An isoleucine near the start of a helix, flanked by a proline and a second isoleucine, marks the surface considered here on the target, a response regulator from Ensifer. Acidic residues and leucines follow along the helix, and the neighbouring loops carry charges of both signs.

The target sequence, possibly a single domain of the protein, is: MFVTEGRSVLVLEDEPIIALDLEELLAEAGFEIVQVFSACADAAAWLEANTPQLGILDPRVRDGFCTSIAQTLLERSVPFIVYSGQAPAPDDETSSVFSKGIFLTKPCRPDILLNAIATETLRTG

The starting design, a 94-residue minibinder, is: SFILHRVYDSMSSEDAEDLRELLTALLYKLLEKVDKIDDEDDLDKILEEAVKALEKVIREYVSDDEDAEEFLEFYAQRFRWLLLRRFKRRRRRR

The predicted pose of the binder on its target:
């Protein structure tokens, strides 16, 4: 497994304004490498050669639900935040793997998001 | 993100792409302005400019008044947070 040097984050977000907001917050939190993808397929391709230290995942982006991305991160023991426009639904065939991450609902105050990022990156392992 | 999908799905894919590009370009222009100021009064002027510019762009693509208002509120809140955070970061770095 190849681990990117430095503190790295995989971001799965298809709204450009939200993606830029996350990039700036992550830079403030000390992440040197932020990989932003708007499609599950591109994130999956990147994960074939890379493993981030943290994931921030919108569970649904332009090409659908990204359950496989969350499964890959879980299998590699990479913590992730699920950054969703809606609270977790009771109907959860795809949401069971996402429940292994920390849920934050959009929009989220920047201090809450920064605290979640700090907490998850301290829980390595 | 649920609200964004509903509104974007109500327009052609060309219009949705154009709107995303215009909103992104607007944000980058406003960020450049924030990078050049030191005064909170100037920041307030940029924030007022942001809301007015967002409304002009959104109303060109979203004709339903209720949808346009929801779209504007979502993006205005995000722009506000981004611009304020950029301004505060510069002041902390002095």
């Amino acid at each position: 497994m190849f681990v990117t040097e430095g503190r790295s984050v995989l971001v799965l977000e298809d709204e450009p304004i939200i993606a830029l907001d996350l990039e700036e917050l992550l830079a403030e939190a000390g992440f040197e490498i932020v990989q932003v993808f708007s499609a599950c397929a591109d994130a999956a391709a990147w994960l074939e050669a890379n493993t981030p230290q943290l994931g921030i995942l919108d569970p649904r982006v332009r090409d659908g639900f990204c359950t496989s991305i969350a499964q890959t991160l879980l299998e590699r023991s990479v913590p992730f935040i699920v950054y969703s426009g809606q609270a977790p639904a009771p109907d959860d065939e795809t949401s069971s793997v996402f429940s292994k991450g920390i849920f934050l609902t959009k929009p989220c105050r920047p201090d809450i998001l920064l605290n979640a990022i700090a907490t998850e990156t301290l829980r390595t392992g | 993100s649920f609200i964004l999908h509903r509104v974007y799905d109500s327009m052609s894919s060309e219009d949705a792409e154009d709107l995303r590009e215009l909103l992104t370009a607007l944000l980058y222009k406003l960020l450049e302005k924030v990078d050049k100021i030191d005064d909170e009064d100037d920041l307030d002027k940029i924030l007022e400019e942001a809301v007015k510019a967002l409304e002009k762009v959104i109303r060109e693509y979203v004709s339903d008044d209720e949808d346009a208002e929801e779209f504007l509120e979502f993006y205005a809140q995000r722009f506000r947070w981004l611009l304020l955070r950029r301004f505060k970061r510069r002041r902390r770095r002095r």

Every structure and outcome below reflects a computed view of the interface, and none is a laboratory measurement. Each candidate is made from, and compared with, the best design so far, called the template. Changes are always to the binder.

## Candidate 1: F74L

F74L shortens a hydrophobic side chain in helix 4 of the starting design, which has no reliable pose from which to read contacts. Carrying F74L, the design is probably a weaker binder than the template, which stays. The candidate cannot be placed reliably either, so contacts offer no explanation.

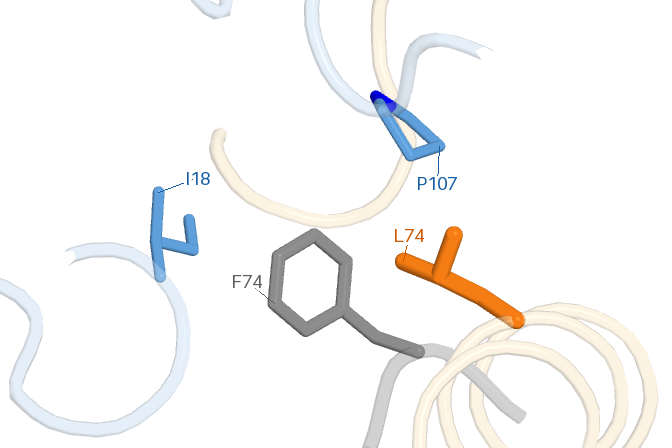
F74L near target I18 and P107, with the old side chain in gray, the new one in orange and target residues in blue. Each close-up shows one of several predicted models, with close polar atoms joined by dashes; the discussion ignores those that don't recur across predictions.

## Candidate 2: R20Y and Y28F

In helix 2, R20Y removes a positive charge and Y28F a hydroxyl, at positions with no defined partners. Predicted affinity decreases, and both are dropped. The pose remains uncertain, and their effects cannot be separated.

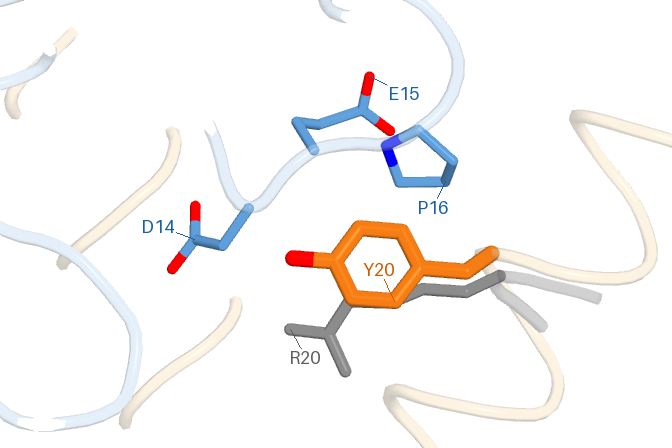
R20Y with target D14, E15 and P16.

## Candidate 3: T24V

T24V swaps a hydroxyl for a methyl group in helix 2, where the threonine has no assignable contacts. The variant is predicted to associate far more readily and becomes the template. A defined pose emerges, with V24 resting against target P16 and I17. Since threonine and valine are similar in shape, the gain probably comes from no longer pressing a polar group against a nonpolar patch.

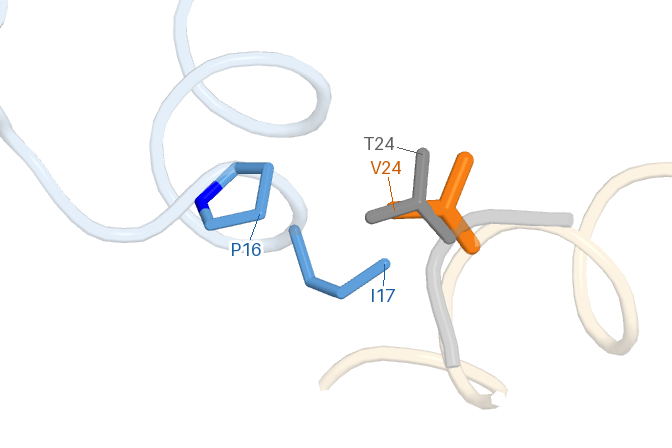
T24V with target P16 and I17.

## Candidate 4: Y75A and R78L

Y75A and R78L both lie in helix 4. Y75 hydrogen-bonds to target E15 and lies against it and I17, while R78 forms a salt bridge with target D21, hydrogen-bonds to Y83 and contacts P107. With both changes, the design is predicted to bind more strongly, and both are carried forward.

A75 makes no lasting contact, but L78 covers target I17 and I18. Target E15 finds new partners, a hydrogen bond from binder Y8 and a salt bridge from binder R20. Leucine may suit the isoleucines better, and removing the tyrosine may free E15, but neither change can be credited alone.

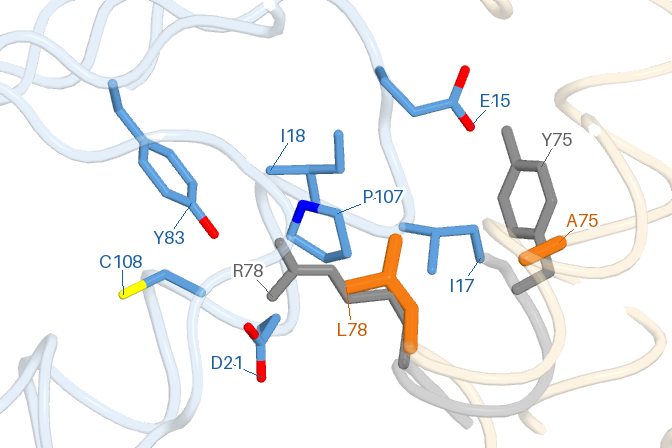
R78L and Y75A with target E15, I17, I18, D21, Y83, P107 and C108.

## Candidate 5: R20E

R20E reverses the charge of the helix 2 residue that pairs with target E15 and leans on P16. Computed affinity falls sharply, so the template keeps R20. The glutamate still meets P16 and forms a salt bridge with target R62, but it sits close to E15. Repulsion between the two acids, replacing an attraction, probably outweighs the new pairing.

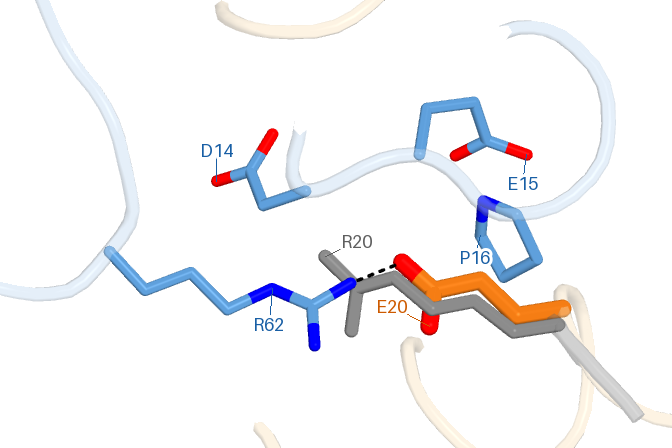
R20E with target D14, E15, P16 and R62.

## Candidate 6: R85M

R85M neutralizes a helix 4 arginine that bridges target D21 and E24 and rests on L25. The variant is expected to associate far less readily and is discarded. It no longer has a dependable pose. Methionine keeps a long, flexible chain, which suggests that the charge is what secures this part of the interface.

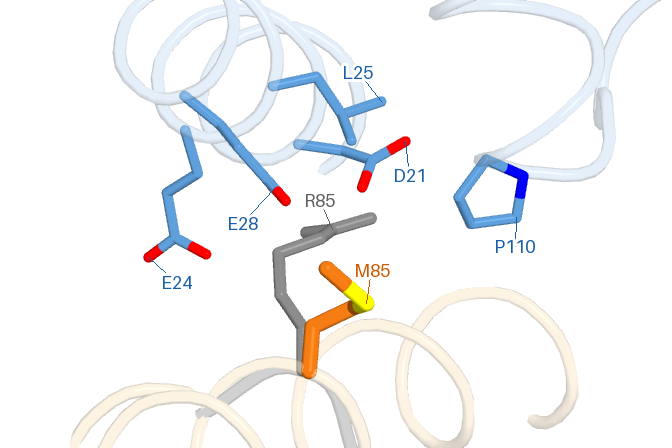
R85M laid onto the template's pose, with target D21, E24, L25, E28 and P110.

## Candidate 7: D9N and V24G

D9N neutralizes the helix 1 partner of target R60, and V24G removes the side chain covering target P16 and I17. The result is probably a much weaker binder, and the template stands.

N9 holds no stable contact and G24 only grazes I17, while the salt bridge to target E24 passes from binder R85 to R89. Lost hydrophobic packing is a plausible cause, as is glycine's tendency to destabilize helices, although neither change is tested alone.

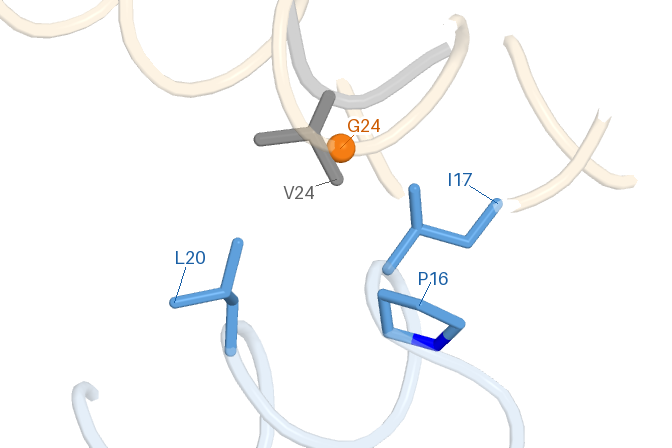
V24G with target P16, I17 and L20.

## Candidate 8: Q77R

Q77R adds a charge in helix 4, where the glutamine has no persistent target contact. Predicted affinity is maintained, and the change is not adopted. R77 merely brushes target P107, suggesting a peripheral position, and a new salt bridge from binder R89 to target E24 brings no evident benefit.

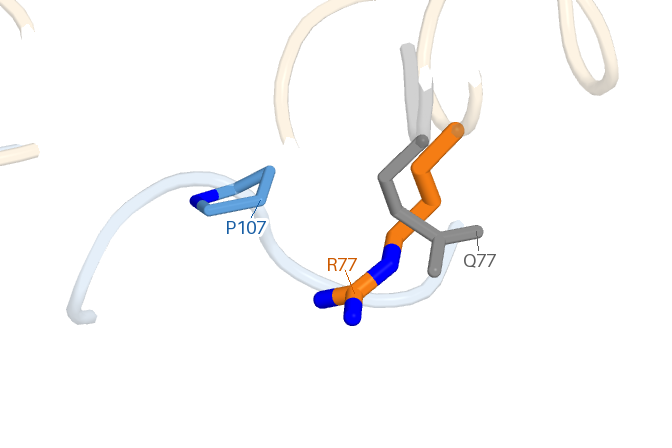
Q77R with target P107.

## Candidate 9: Y28M

Y28M replaces a helix 2 tyrosine that just reaches target L20. The variant is modelled to associate about as readily as the template, which is retained. Methionine settles more fully against L20, but closer packing here apparently adds little.

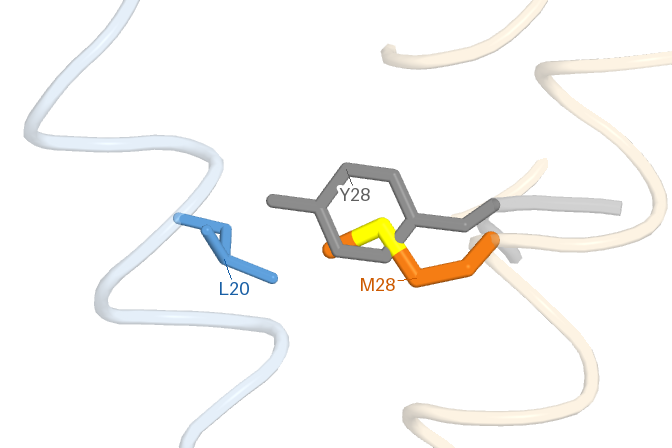
Y28M with target L20.

## Candidate 10: L23R and V24F

L23R and V24F alter neighbours in helix 2, where L23 skims target E15 and I17 and V24 covers P16 and I17. The design probably binds about as well as the template, and neither change is kept.

R23 pairs with E15 and lies along I17, while F24 keeps the valine's partners. Binder R20 gains a salt bridge to target D14, binder F2 moves from target K106 to Q86 and A87, and binder L4 leaves E15. Gains and losses may cancel, and position 24 seems to accept a larger hydrophobic group, at least beside R23.

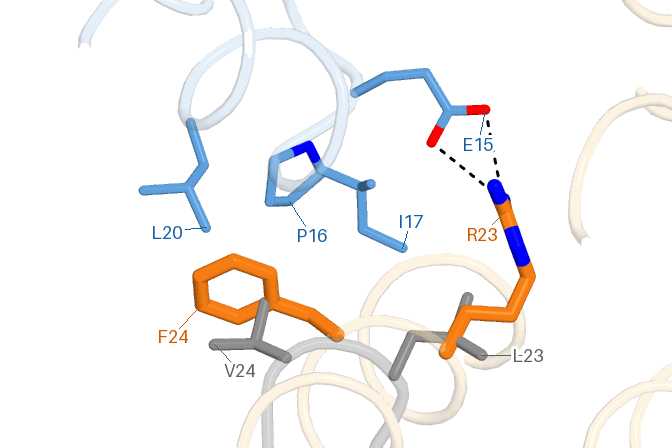
V24F and L23R with target E15, P16, I17 and L20.

## Candidate 11: F79V

F79V shrinks a helix 4 residue that sits against target I17. Modelled affinity decreases, and F79 stays. Valine scarcely reaches I17, and the binder loses the salt bridges from R20 to target E15 and from R85 to target E24, along with the contact of L82 with target D21. New contacts with target L20, D21 and P107 evidently do not compensate. The ring may both cover I17 and help set the binder's orientation.

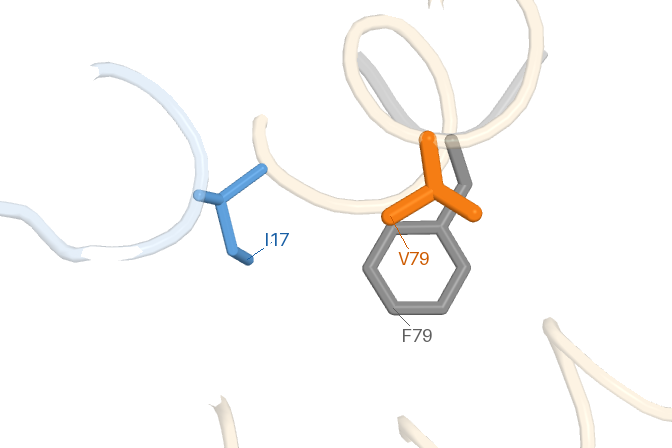
F79V with target I17.

## Candidate 12: F74V

F74V removes a helix 4 ring that now spans target I18, K106 and P107. The variant is predicted to associate less readily and is set aside. Valine retains only P107. Together with the earlier F74L, this suggests that smaller aliphatic groups lack the reach to join the target's helix and loop.

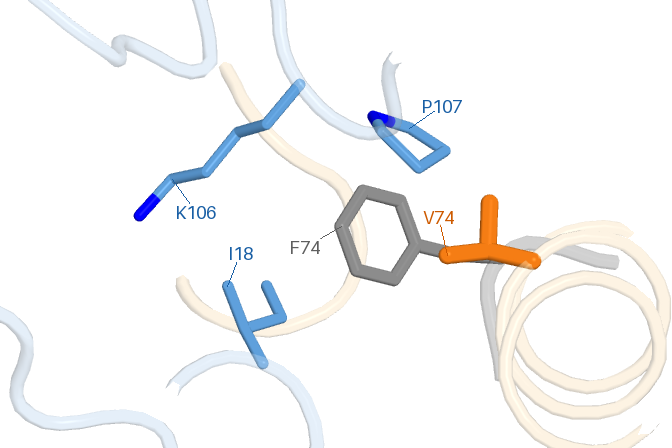
F74V with target I18, K106 and P107.

## Candidate 13: Y8F and R85F

Y8F removes the helix 1 hydroxyl bonded to target E15, and R85F replaces the arginine that engages target D21, E24 and L25. The design is expected to be a far weaker binder, and both changes are dropped. No trustworthy pose remains. Given R85M, losing the charge at position 85 could suffice to explain this, leaving the share of Y8F unknown.

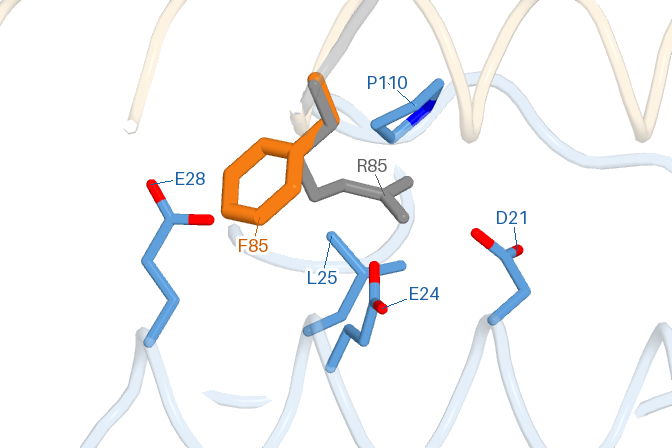
R85F laid onto the template's pose, with target D21, E24, L25, E28 and P110.

## Candidate 14: L78I

L78I moves the branch point of the helix 4 side chain lying on target I17 and I18. Predicted affinity increases, and the candidate becomes the template. I78 keeps only I17, and binder L27 loses its packing against that residue. The contacts do not explain the gain, though a better fit of shape is possible.

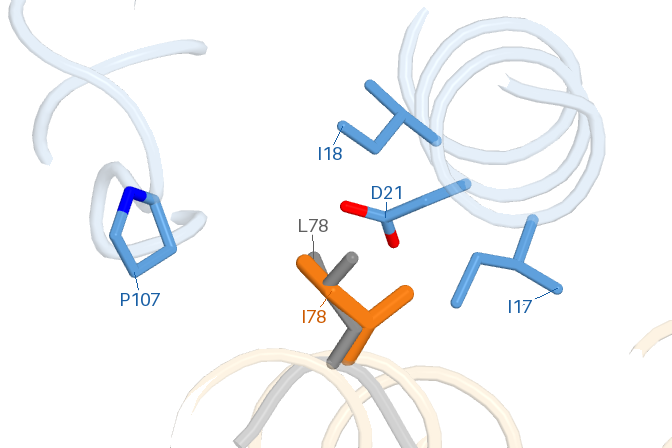
L78I with target I17, I18, D21 and P107.

## Candidate 15: L23M and A75H

L23M and A75H alter residues in helices 2 and 4 that lightly touch target I17, with L23 also grazing E15. The variant is computed to associate more readily, and both changes enter the template.

The new side chains likewise only graze I17. Elsewhere, binder I78 gains target D21 and P107 and binder F2 gains target Q86, while binder Y8 loses its hydrogen bond to E15. The benefit may be an indirect resettling of the interface and cannot be assigned to either change.

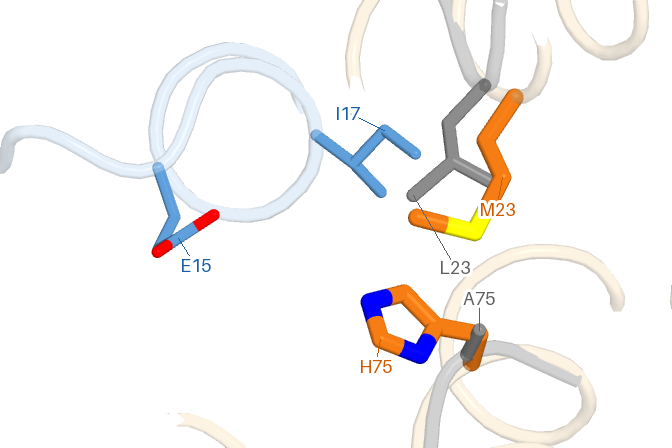
L23M and A75H with target E15 and I17.

## Candidate 16: D9S

D9S removes the helix 1 carboxylate paired with target R60. Expected affinity is essentially unchanged, and the template keeps D9. Serine makes no regular contact, so the salt bridge appears dispensable. By inference, V24G is the likelier cause of the loss in candidate 7.

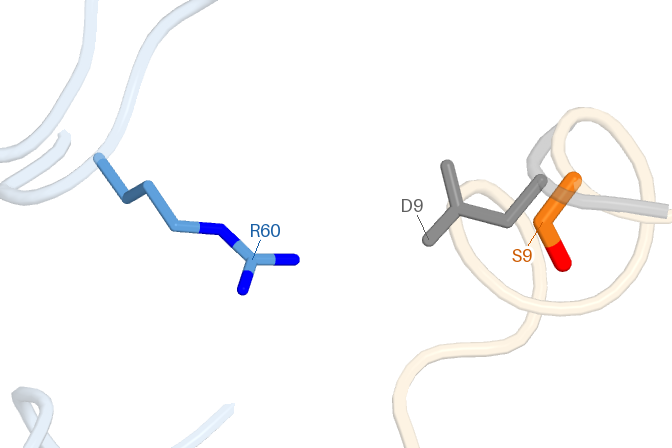
D9S with target R60.

## Candidate 17: L27A and L31R

L27A and L31R replace two helix 2 leucines in marginal contact with target L20 and, for L27, I17. The design is probably no different in binding strength, and the template stays. A27 remains marginal, R31 forms a salt bridge with target E24, and binder Y8 regains its bond to target E15. Binder R20 hydrogen-bonds to the backbone of target D14 but nears target R62, a repulsion that may offset these gains.

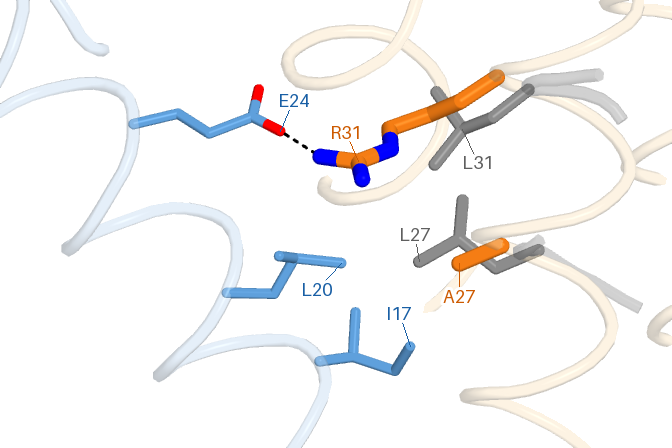
L27A and L31R with target I17, L20 and E24.

## The resulting interface

The best design overall is candidate 15, which differs from the start by L23M, T24V, Y75H and R78I. It is predicted to bind far better than the starting design, through a confidently modelled interface.

Its sequence is: SFILHRVYDSMSSEDAEDLRELMVALLYKLLEKVDKIDDEDDLDKILEEAVKALEKVIREYVSDDEDAEEFLEFHAQIFRWLLLRRFKRRRRRR

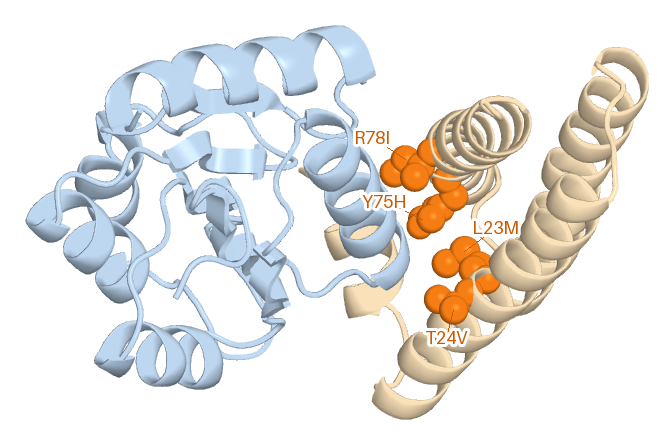
The final complex, with the target in pale blue, the binder in pale orange and the side chains that differ from the start as orange spheres.

The predictions favor a hydrophobic centre built around target I17. Binder position 24 calls for a nonpolar side chain over target P16 and I17, and isoleucine is the best residue tried at 78. Phenylalanine is preferred at 79, against I17, and at 74, across target I18, K106 and P107. The pair M23 and H75 is favored at the margin. Binder W81 covers the target from P107 to P110, and binder L82 meets target L20, D21 and E24, though neither is varied here.

Around this centre, the predictions favor positive charges facing the target's acids: binder R20 against E15, and binder R85 against D21, E24 and E28. They disfavor an acid at 20, an uncharged residue at 85, threonine and probably glycine at 24, and smaller aliphatic groups at 74 or 79. Salt bridges from positions 9, 31 and 89 appear to matter little, so preserving the hydrophobic centre and the two arginines takes priority over adding further charge pairs.